The target was an SGNH/GDSL hydrolase family protein from Bacteroidales.

Target sequence: MKRFFFIVLLSLAASFRLSAAEGDSLRILWIGNSYTYFHDLPQIVKDIASSQRMRLSTTTVLKGGEQLSGHLKNPRLVSLLKSGGWDYVVVQEQSTLPSLATEDVIKTTYPYAHAIDSMAKAGSPGVKVIYYMTWGHKYGTIYKTDYEPAHHYTTMQERLKTSYLEMAYKNQSWCAPVGMAWKKVRDEHPEIQLYEDDCTHPSIYGSYLAANVIFTVICQRQYQTGVKCGIADEQAELLQQTAQHTVLENLRLINIR

Starting minibinder sequence: SKLTPEAKAVVRRLVQEAIEDRGIPPGTKRRLMELLHAIYLSKQPPTGADADELEEIARGIRSPTIRRLIAELAALLRAQ

A model of the two together, with the target as the first chain:
């Protein structure tokens, strides 16, 4: 009696996984700029997903330097959100706006994140919106701001972390803590060059780390993947494990559970 | 920052231009970005050595716009 009940529960769980893998692609929409399109980050996530028997159908709305307020003026984005059928919508703000003082972020970012989130959920009632928490510039940013906390990596990262976690919480959506994983790699493995030489954009190591964080948010488990983007085995495994630990040890913080 | 307002504006413009310029050799771009942030954030006045290093970095840059901004910054630092 108890053995049959346990077998049925395991079979049901296995059937759900097999049905998803066999039936349909999961549809993912990416909204952002160069922090998303460098090294084709969406394709890295798709490849990792495929290695885990998950088929992602990727659509992107990306423009260099673009911010969420500008994306909302793009009729293609509005049409895509309204058309529905999204399983995931990944939202990435311009690199510096979420690092400003909260009184500015409330004006520049939060209303537009909310509008995108609301449209995604209206068009796709079961969608998971994922706020892609970005990372601080290598030396902070003096670009277009006199807000002193943004001038240093550590305080810039704290502002980005706060803003992205607030967006996820306020909209009842998920956060992908890329910036948290990035800080951990910076602090513990400074030999890994996470930045391009402009000290802002991701290297292949940075994009690979981001991909593993975002995929871990999607699958919500540990995994092993042979997708390494030409990164040496030891470094690729370190980046995978850092991404997985950062997500799975912080599920409540990132608004998943 | 110990920079004049004019020098601050040039530094901020240079950071933006360097980020967007794909033609700067990678090591040269890193060296420029590091120097610009160090000068901007330093609690010490800039020196003639900072201006000299900027001009040396400019020799590795093809962009006329960035070269002109570096020359302007070097002059502002020496005048300060």
């Amino acid at each position: 009696m108890k053995r049959f009940f346990f077998i049925v529960l395991l079979s049901l769980a296995a059937s759900f996984r097999l049905s998803a893998a066999e039936g349909d692609s999961l549809r993912i929409l990416w909204i952002g700029n160069s922090y998303t399109y460098f090294h084709d980050l969406p394709q890295i996530v798709k490849d990792i997903a495929s290695s885990q028997r998950m088929r992602l159908s990727t659509t992107t709305v990306l423009k260099g330097g673009e911010q969420l307020s500008g994306h909302l003026k793009n009729p293609r984005l509005v049409s895509l959100l309204k058309s529905g059928g999204w399983d995931y919508v990944v939202v990435q703000e311009q690199s510096t706006l979420p690092s400003l003082a909260t009184e500015d972020v409330i004006k520049t970012t939060y209303p537009y994140a909310h509008a995108i989130d609301s449209m995604a959920k209206a068009g796709s009632p079961g969608v998971k919106v994922i706020y892609y928490m970005t990372w601080g510039h290598k030396y902070g940013t003096i670009y277009k701001t006199d807000y002193e906390p943004a001038h240093h990596y550590t305080t810039m990262q704290e502002r980005l972390k706060t803003s992205y976690l607030e967006m996820a919480y306020k909209n009842q959506s998920w956060c992908a803590p890329v910036g948290m994983a990035w800080k951990k790699v910076r602090d513990e493995h400074p030999e890994i060059q996470l930045y391009e030489d402009d000290c802002t954009h991701p290297s292949i190591y940075g994009s690979y780390l981001a991909a593993n964080v975002i995929f871990t948010v999607i699958c919500q488990r540990q995994y092993q993947t042979g997708v390494k983007c030409g990164i040496a085995d030891e470094q690729a495994e370190l980046l995978q494990q850092t991404a997985q630990h950062t997500v799975l040890e912080n599920l409540r913080l990132i608004n998943i559970r | 920052s110990k920079l004049t307002p004019e020098a601050k504006a040039v530094v901020r413009r240079l950071v933006q231009e360097a980020i967007e310029d794909r033609g700067i050799p990678p090591g040269t771009k890193r060296r420029l970005m590091e120097l610009l942030h160090a000068i901007y954030l330093s609690k010490q006045p800039p020196t003639g050595a900072d201006a000299d290093e900027l001009e040396e970095i400019a020799r590795g840059i093809r962009s006329p716009t960035i070269r002109r901004l570096i020359a302007e910054l070097a002059a502002l630092l020496r005048a300060q």

None of these binders was made or assayed, and all structures and effects on binding are predictions.

The first variant carried K29R, in helix 2 of the binder, where Lys29 lay against target Asp197 and Asp198. It was expected to bind about as well as the starting design, which remained the parent sequence. Arg29 kept both contacts and formed a salt bridge with Asp197, while binder Arg22 formed one with Asp198. Lysine already supplied a positive charge beside this acidic pair, which may be why the new pairings added little.

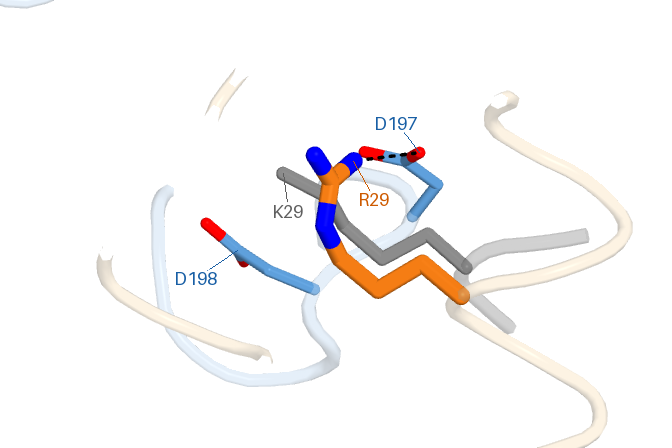
K29R is shown beside target Asp197 and Asp198, with the old side chain in gray, the new one in orange and target residues in blue. The close-ups each come from a single predicted structure, whose polar contacts are dashed; a bond that most other predictions lack is treated as absent in the text.

R22Y replaced a binder loop arginine that only grazed target Phe38. This variant was expected to be a weaker binder and was set aside. Tyr22 found no lasting partner, binder Arg12 gained a hydrogen bond to the backbone of target Thr145, and binder Arg30 no longer sat near the like-charged target Lys138. These contacts did not explain the decline.

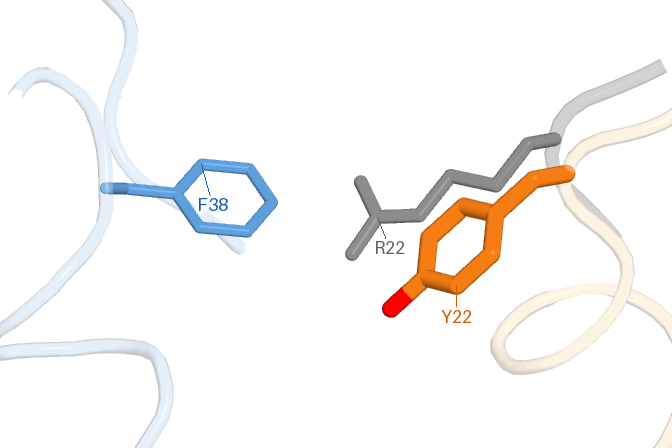
R22Y is shown with target Phe38.

M33E/L41Q altered two helix 2 residues: Met33, which rested on target Asp198, and Leu41, which rested on target His151. A much weaker binder was expected, and neither swap was kept. The variant could not be placed reliably on the target. A glutamate facing Asp198 would plausibly be repelled, although its effect could not be separated from that of Gln41.

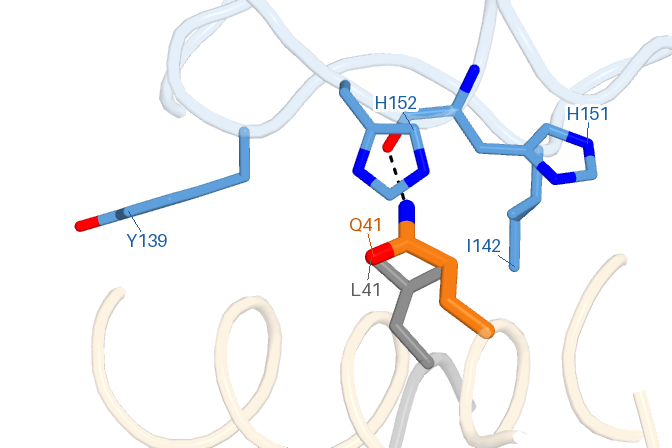
L41Q is shown among target Tyr139, Ile142, His151 and His152.

In Q16R/P26E/H37F, the swaps fell on binder Gln16 in helix 1, which touched target Tyr143, and on Pro26 and His37 in helix 2, which touched target Asp197 and the Tyr139 and Ile142 pair, respectively. The combination was expected to bind far more weakly and was dropped. No dependable binding arrangement emerged. Glu26 may have been repelled by Asp197, and Phe37 lacked histidine's polar ring nitrogens, but no single swap could be blamed.

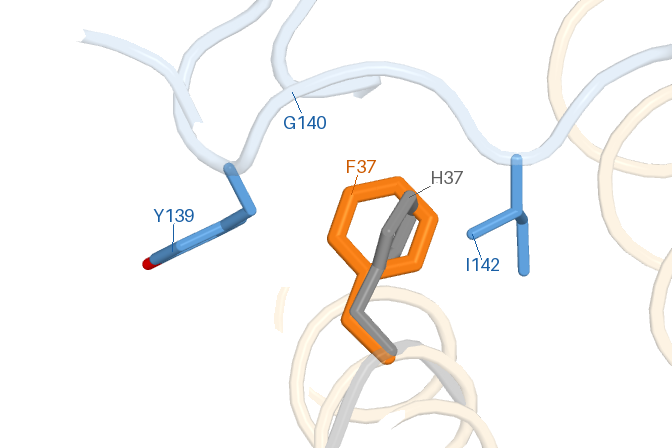
H37F is shown near target Tyr139, Gly140 and Ile142, with the variant superimposed on the parent's pose.

The single swap I19Y enlarged a helix 1 side chain that brushed target Asp198, Thr200 and His201. The result was expected to be a weaker binder, so Ile19 stayed. The variant's position on the target was uncertain. One possibility is that the space beside these target loops was poorly shaped for a large, rigid ring.

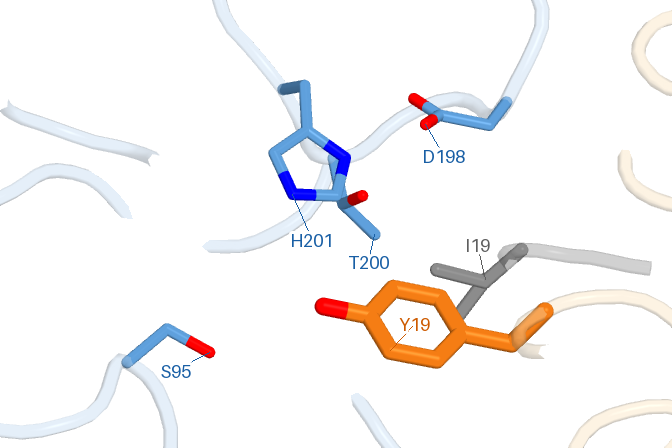
I19Y is shown with target Ser95, Asp198, Thr200 and His201.

Q16Y/I19N changed the same lightly engaged isoleucine together with binder Gln16, the neighbor of target Tyr143. Binding was expected to be much weaker than for the parent sequence, which was retained. The model gave no trustworthy contacts. Asparagine is more polar than isoleucine and less suited to a helix, so it may have unsettled helix 1, though the bulk of Tyr16 could also have contributed.

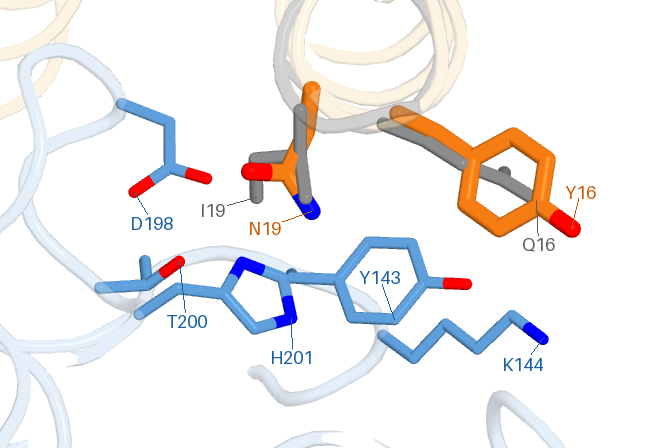
Q16Y and I19N are overlaid on the parent's pose, with target Tyr143, Lys144, Asp198, Thr200 and His201.

R12M/E20D also lay in helix 1. Binder Arg12 formed a salt bridge with target Asp146 and a hydrogen bond to the backbone of target Ile142, whereas binder Glu20 had no regular partner. This pair was expected to give a far weaker binder and was not adopted. The complex was poorly defined. Methionine can make neither of arginine's interactions, making R12M the likelier cause, although aspartate at position 20 could also have destabilized the helix.

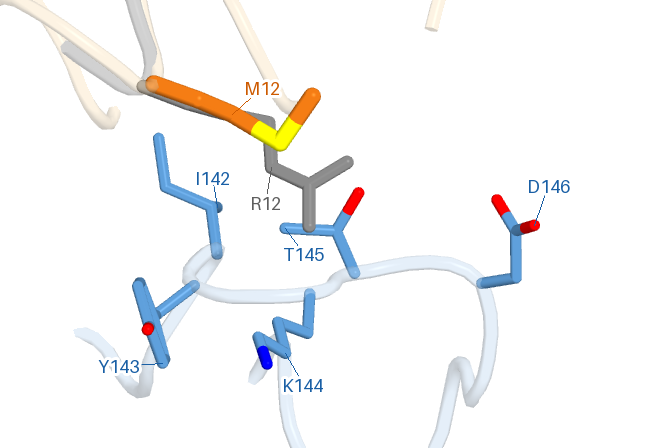
R12M is shown against the target loop from Ile142 to Asp146.

Y40F/D50Q/L77F spanned three binder helices. Tyr40 in helix 2 leaned on target Ile142, while Asp50 in helix 3 and Leu77 in helix 4 had no sustained contact with the target. The variant was expected to be a stronger binder and became the parent sequence. Phe40 still met Ile142, Gln50 and Phe77 stayed out of the interface, and binder Arg12 gained a hydrogen bond to the backbone of target Thr145. The tyrosine hydroxyl thus seemed dispensable against the nonpolar isoleucine. The gain could have come from its removal or from effects of the other swaps on the binder's fold.

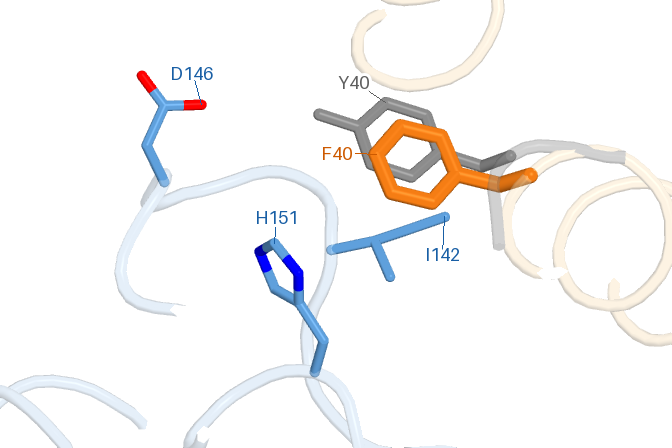
Y40F is shown with target Ile142, Asp146 and His151.

R12F/P26N was made on this new parent. There, binder Arg12 paired with target Asp146, bonded to the backbone of Ile142 and Thr145, and lay along Ile142 and Tyr143, while binder Pro26 touched target Asp197. The variant was expected to be a much weaker binder and was discarded. It had no well-defined binding mode. Phenylalanine offers neither a charge nor hydrogen bond donors, which probably mattered at position 12, and losing proline may also have altered the start of helix 2.

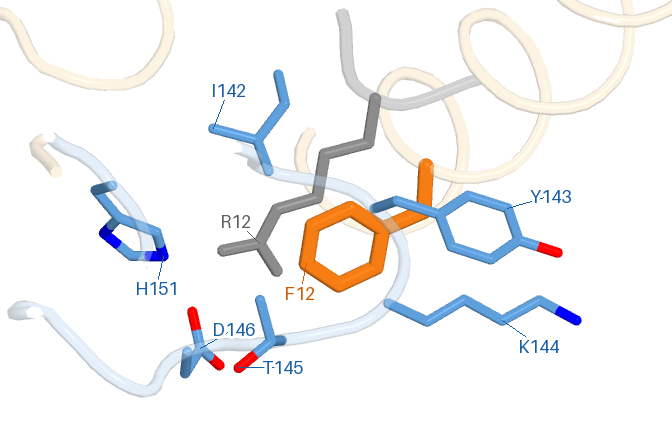
R12F is shown with target residues Ile142 through Asp146 and His151.

V15A/Q16R/F40L changed three binder residues around target Ile142 and Tyr143: Val15 touched both, Gln16 the tyrosine and Phe40 the isoleucine. Far weaker binding was expected, leaving the parent sequence unchanged. New contacts could not be assigned with confidence. The smaller Ala15 and Leu40 may have left this nonpolar patch poorly covered, but Arg16, present in an earlier unfavorable combination, was also a candidate.

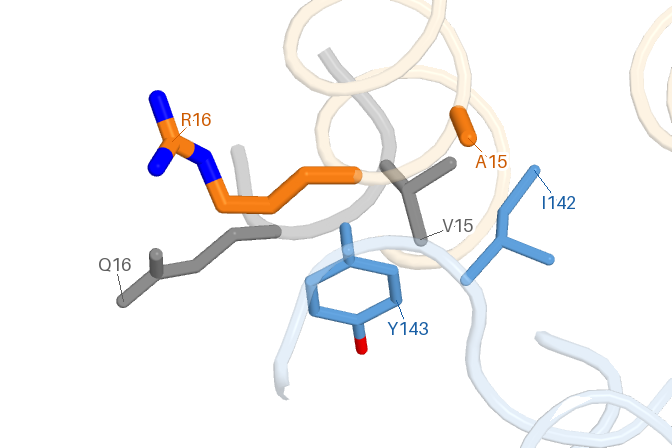
V15A and Q16R are shown beside target Ile142 and Tyr143.

R12M/F40M/L41Y replaced the arginine that held the target loop from Ile142 to Asp146, the phenylalanine on target Ile142 and the leucine on target His151. This variant was expected to be a far weaker binder and was not carried forward. Its placement was unreliable. Every variant lacking Arg12 had fared similarly, suggesting that its polar bonds were important, although it was never replaced alone.

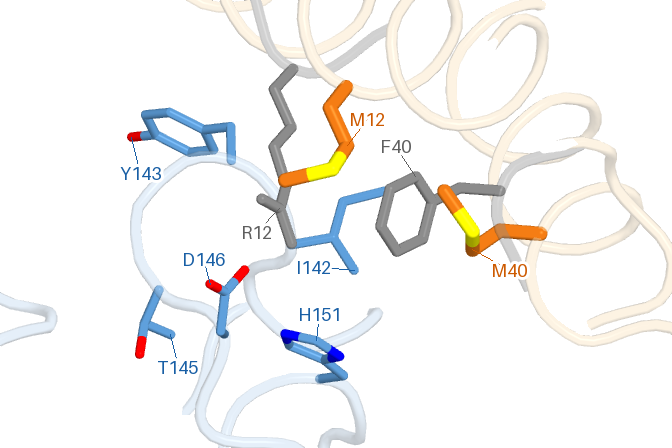
R12M and F40M are shown with target Ile142, Tyr143, Thr145, Asp146 and His151.

In V15T/P26E/F40G, the original binder residues were Val15 against target Ile142 and Tyr143, Pro26 against target Asp197, and Phe40 against Ile142. The expectation was a much weaker binder, and the swaps were rejected. No convincing complex was obtained. Each swap had a plausible cost: threonine brought a hydroxyl to a nonpolar contact, glutamate put one acid near another, and glycine removed the ring while making the helix more flexible.

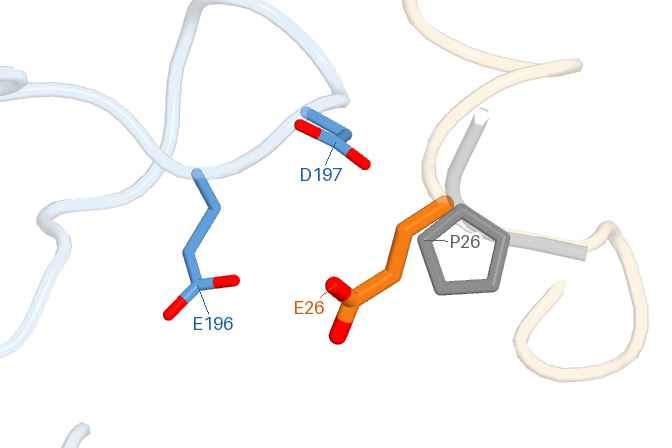
P26E is shown next to target Glu196 and Asp197.

L35R/E55D involved binder Leu35 in helix 2 and Glu55 in helix 3, neither of which consistently touched the target. The variant was expected to be a stronger binder, and both swaps entered the parent sequence. Neither new residue engaged the target, and binder Glu34 lost its hydrogen bond to target Tyr139, so the contacts did not account for the improvement. The added positive charge might have suited the acidic site at a distance.

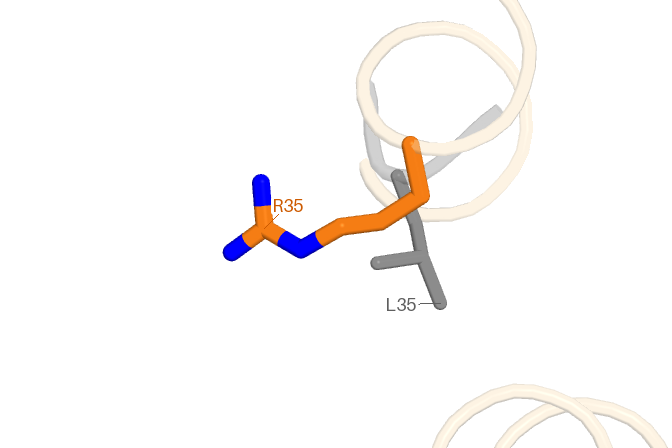
L35R is shown with no target residue near enough to be drawn.

H37L replaced a helix 2 histidine that sat against target Tyr139 and Ile142 and, in this parent, hydrogen bonded to the backbone of target Gly140. This swap alone was expected to make the binder much weaker, and His37 was retained. The model could not settle on a bound arrangement. Leucine offers nonpolar surface but neither a flat ring nor a hydrogen bond. The earlier variant containing Phe37 was consistent with a need for the polar group, though it carried other swaps.

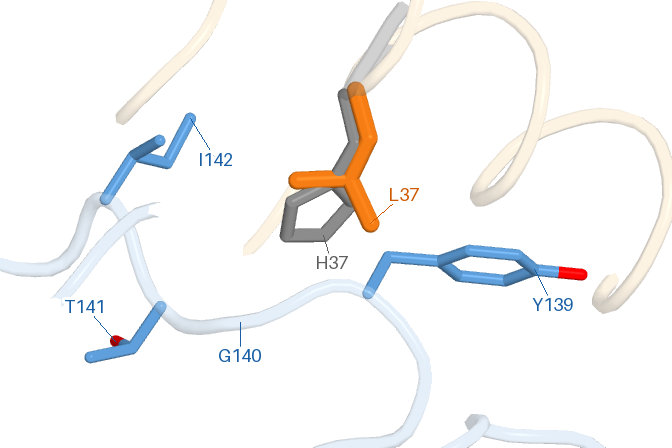
H37L is shown with target Tyr139, Gly140, Thr141 and Ile142, after the variant was aligned to the parent's pose.

K29E reversed the charge of the binder lysine lying against target Asp197 and Asp198. A far weaker binder was expected, and the swap was not kept. Glu29 still touched both aspartates, with its carboxylate close to that of Asp198, and binder Arg12 lost its packing against target Ile142. Repulsion between the acids was the likely cause.

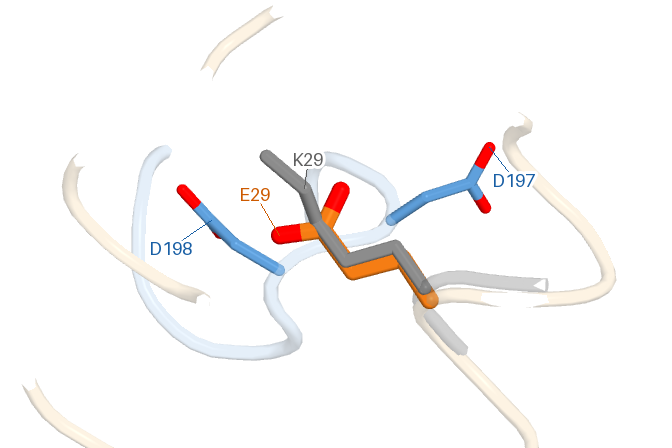
K29E is shown facing target Asp197 and Asp198.

K29Q put a neutral amide in place of the same lysine beside the two target aspartates. It was expected to be a weaker binder, by a smaller margin than K29E, and Lys29 remained. Gln29 preserved both contacts, while binder Ile19 and Met33 gained contacts with target Thr200 and Cys199, respectively. The series suggested that charge mattered more than packing here: the two basic residues were comparable, the neutral one was poorer and the acidic one poorest.

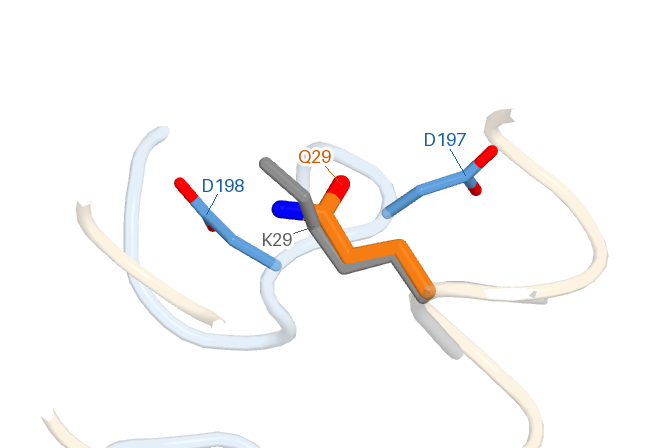
K29Q is shown alongside target Asp197 and Asp198.

Q50E returned a negative charge to a helix 3 position where binder Gln50 had no stable target contact. Expected binding was essentially unchanged, and the parent sequence kept Gln50. Glu50 likewise stayed clear of the target. This tolerance suggested that removing the charge of Asp50 had not been the main benefit of Y40F/D50Q/L77F.

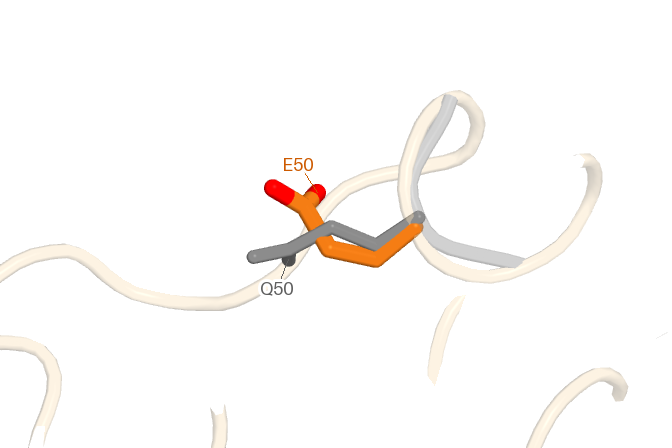
Q50E is shown without target residues, as none lay close enough.

L41K exchanged the helix 2 leucine that rested on target His151 for a longer, charged side chain. The variant was expected to be a stronger binder and was adopted as the parent sequence. Lys41 lay against target His151 and His152 and hydrogen bonded to the backbone of target Tyr139 and His151. Elsewhere, binder Lys8 gained a salt bridge with target Asp146, binder Met33 reached target Cys199, and binder Phe40 reached His151. Lysine probably suited this site because its hydrocarbon stem preserved leucine's packing while its amino group could reach backbone carbonyls.

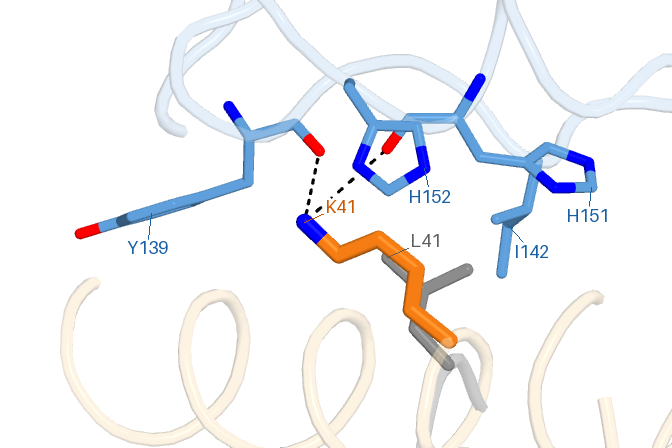
L41K is shown among target Tyr139, Ile142, His151 and His152.

The best design overall carried L35R/Y40F/L41K/D50Q/E55D/L77F. It was expected to be a much stronger binder than the starting design, and its interface was predicted with confidence.

Final sequence: SKLTPEAKAVVRRLVQEAIEDRGIPPGTKRRLMERLHAIFKSKQPPTGAQADELDEIARGIRSPTIRRLIAELAALFRAQ

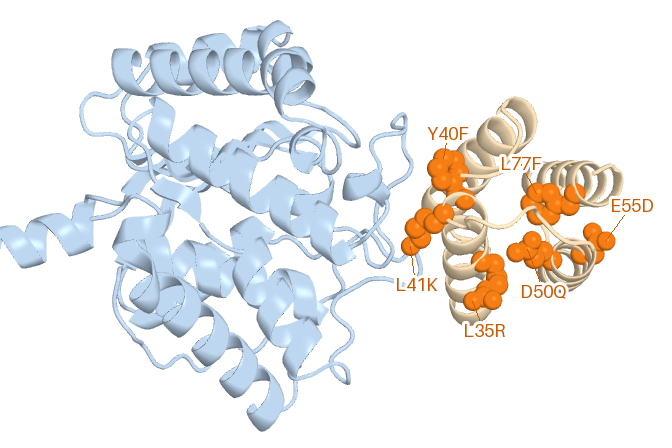
The whole final complex is shown with the target in pale blue, the binder in pale orange and the side chains that differ from the start as orange spheres.

Taken together, the predictions favored a binder whose first two helices engaged two regions of the target. At the first, from target Tyr139 to His152, they favored side chains that combined packing with hydrogen bonds to the target backbone: arginine at binder position 12, histidine at 37 and lysine at 41. Single swaps supported His37 and Lys41, whereas the case for Arg12 rested on combined swaps. Binder Arg12 and Lys8 also paired with target Asp146, and an aromatic ring at binder position 40 covered target Ile142.

At the second region, the acidic target pair Asp197 and Asp198, the predictions favored lysine or arginine at binder position 29, with Ile19, Pro26, Arg30 and Met33 providing the surrounding contacts. They disfavored glutamate or glutamine at 29, leucine at 37, and tyrosine at 19 or 22. With less certainty, because the swaps came in groups, they also argued against acids at binder positions 26 and 33, nonpolar replacements for Arg12, changes to Val15 and Gln16, and loss of the ring at 40.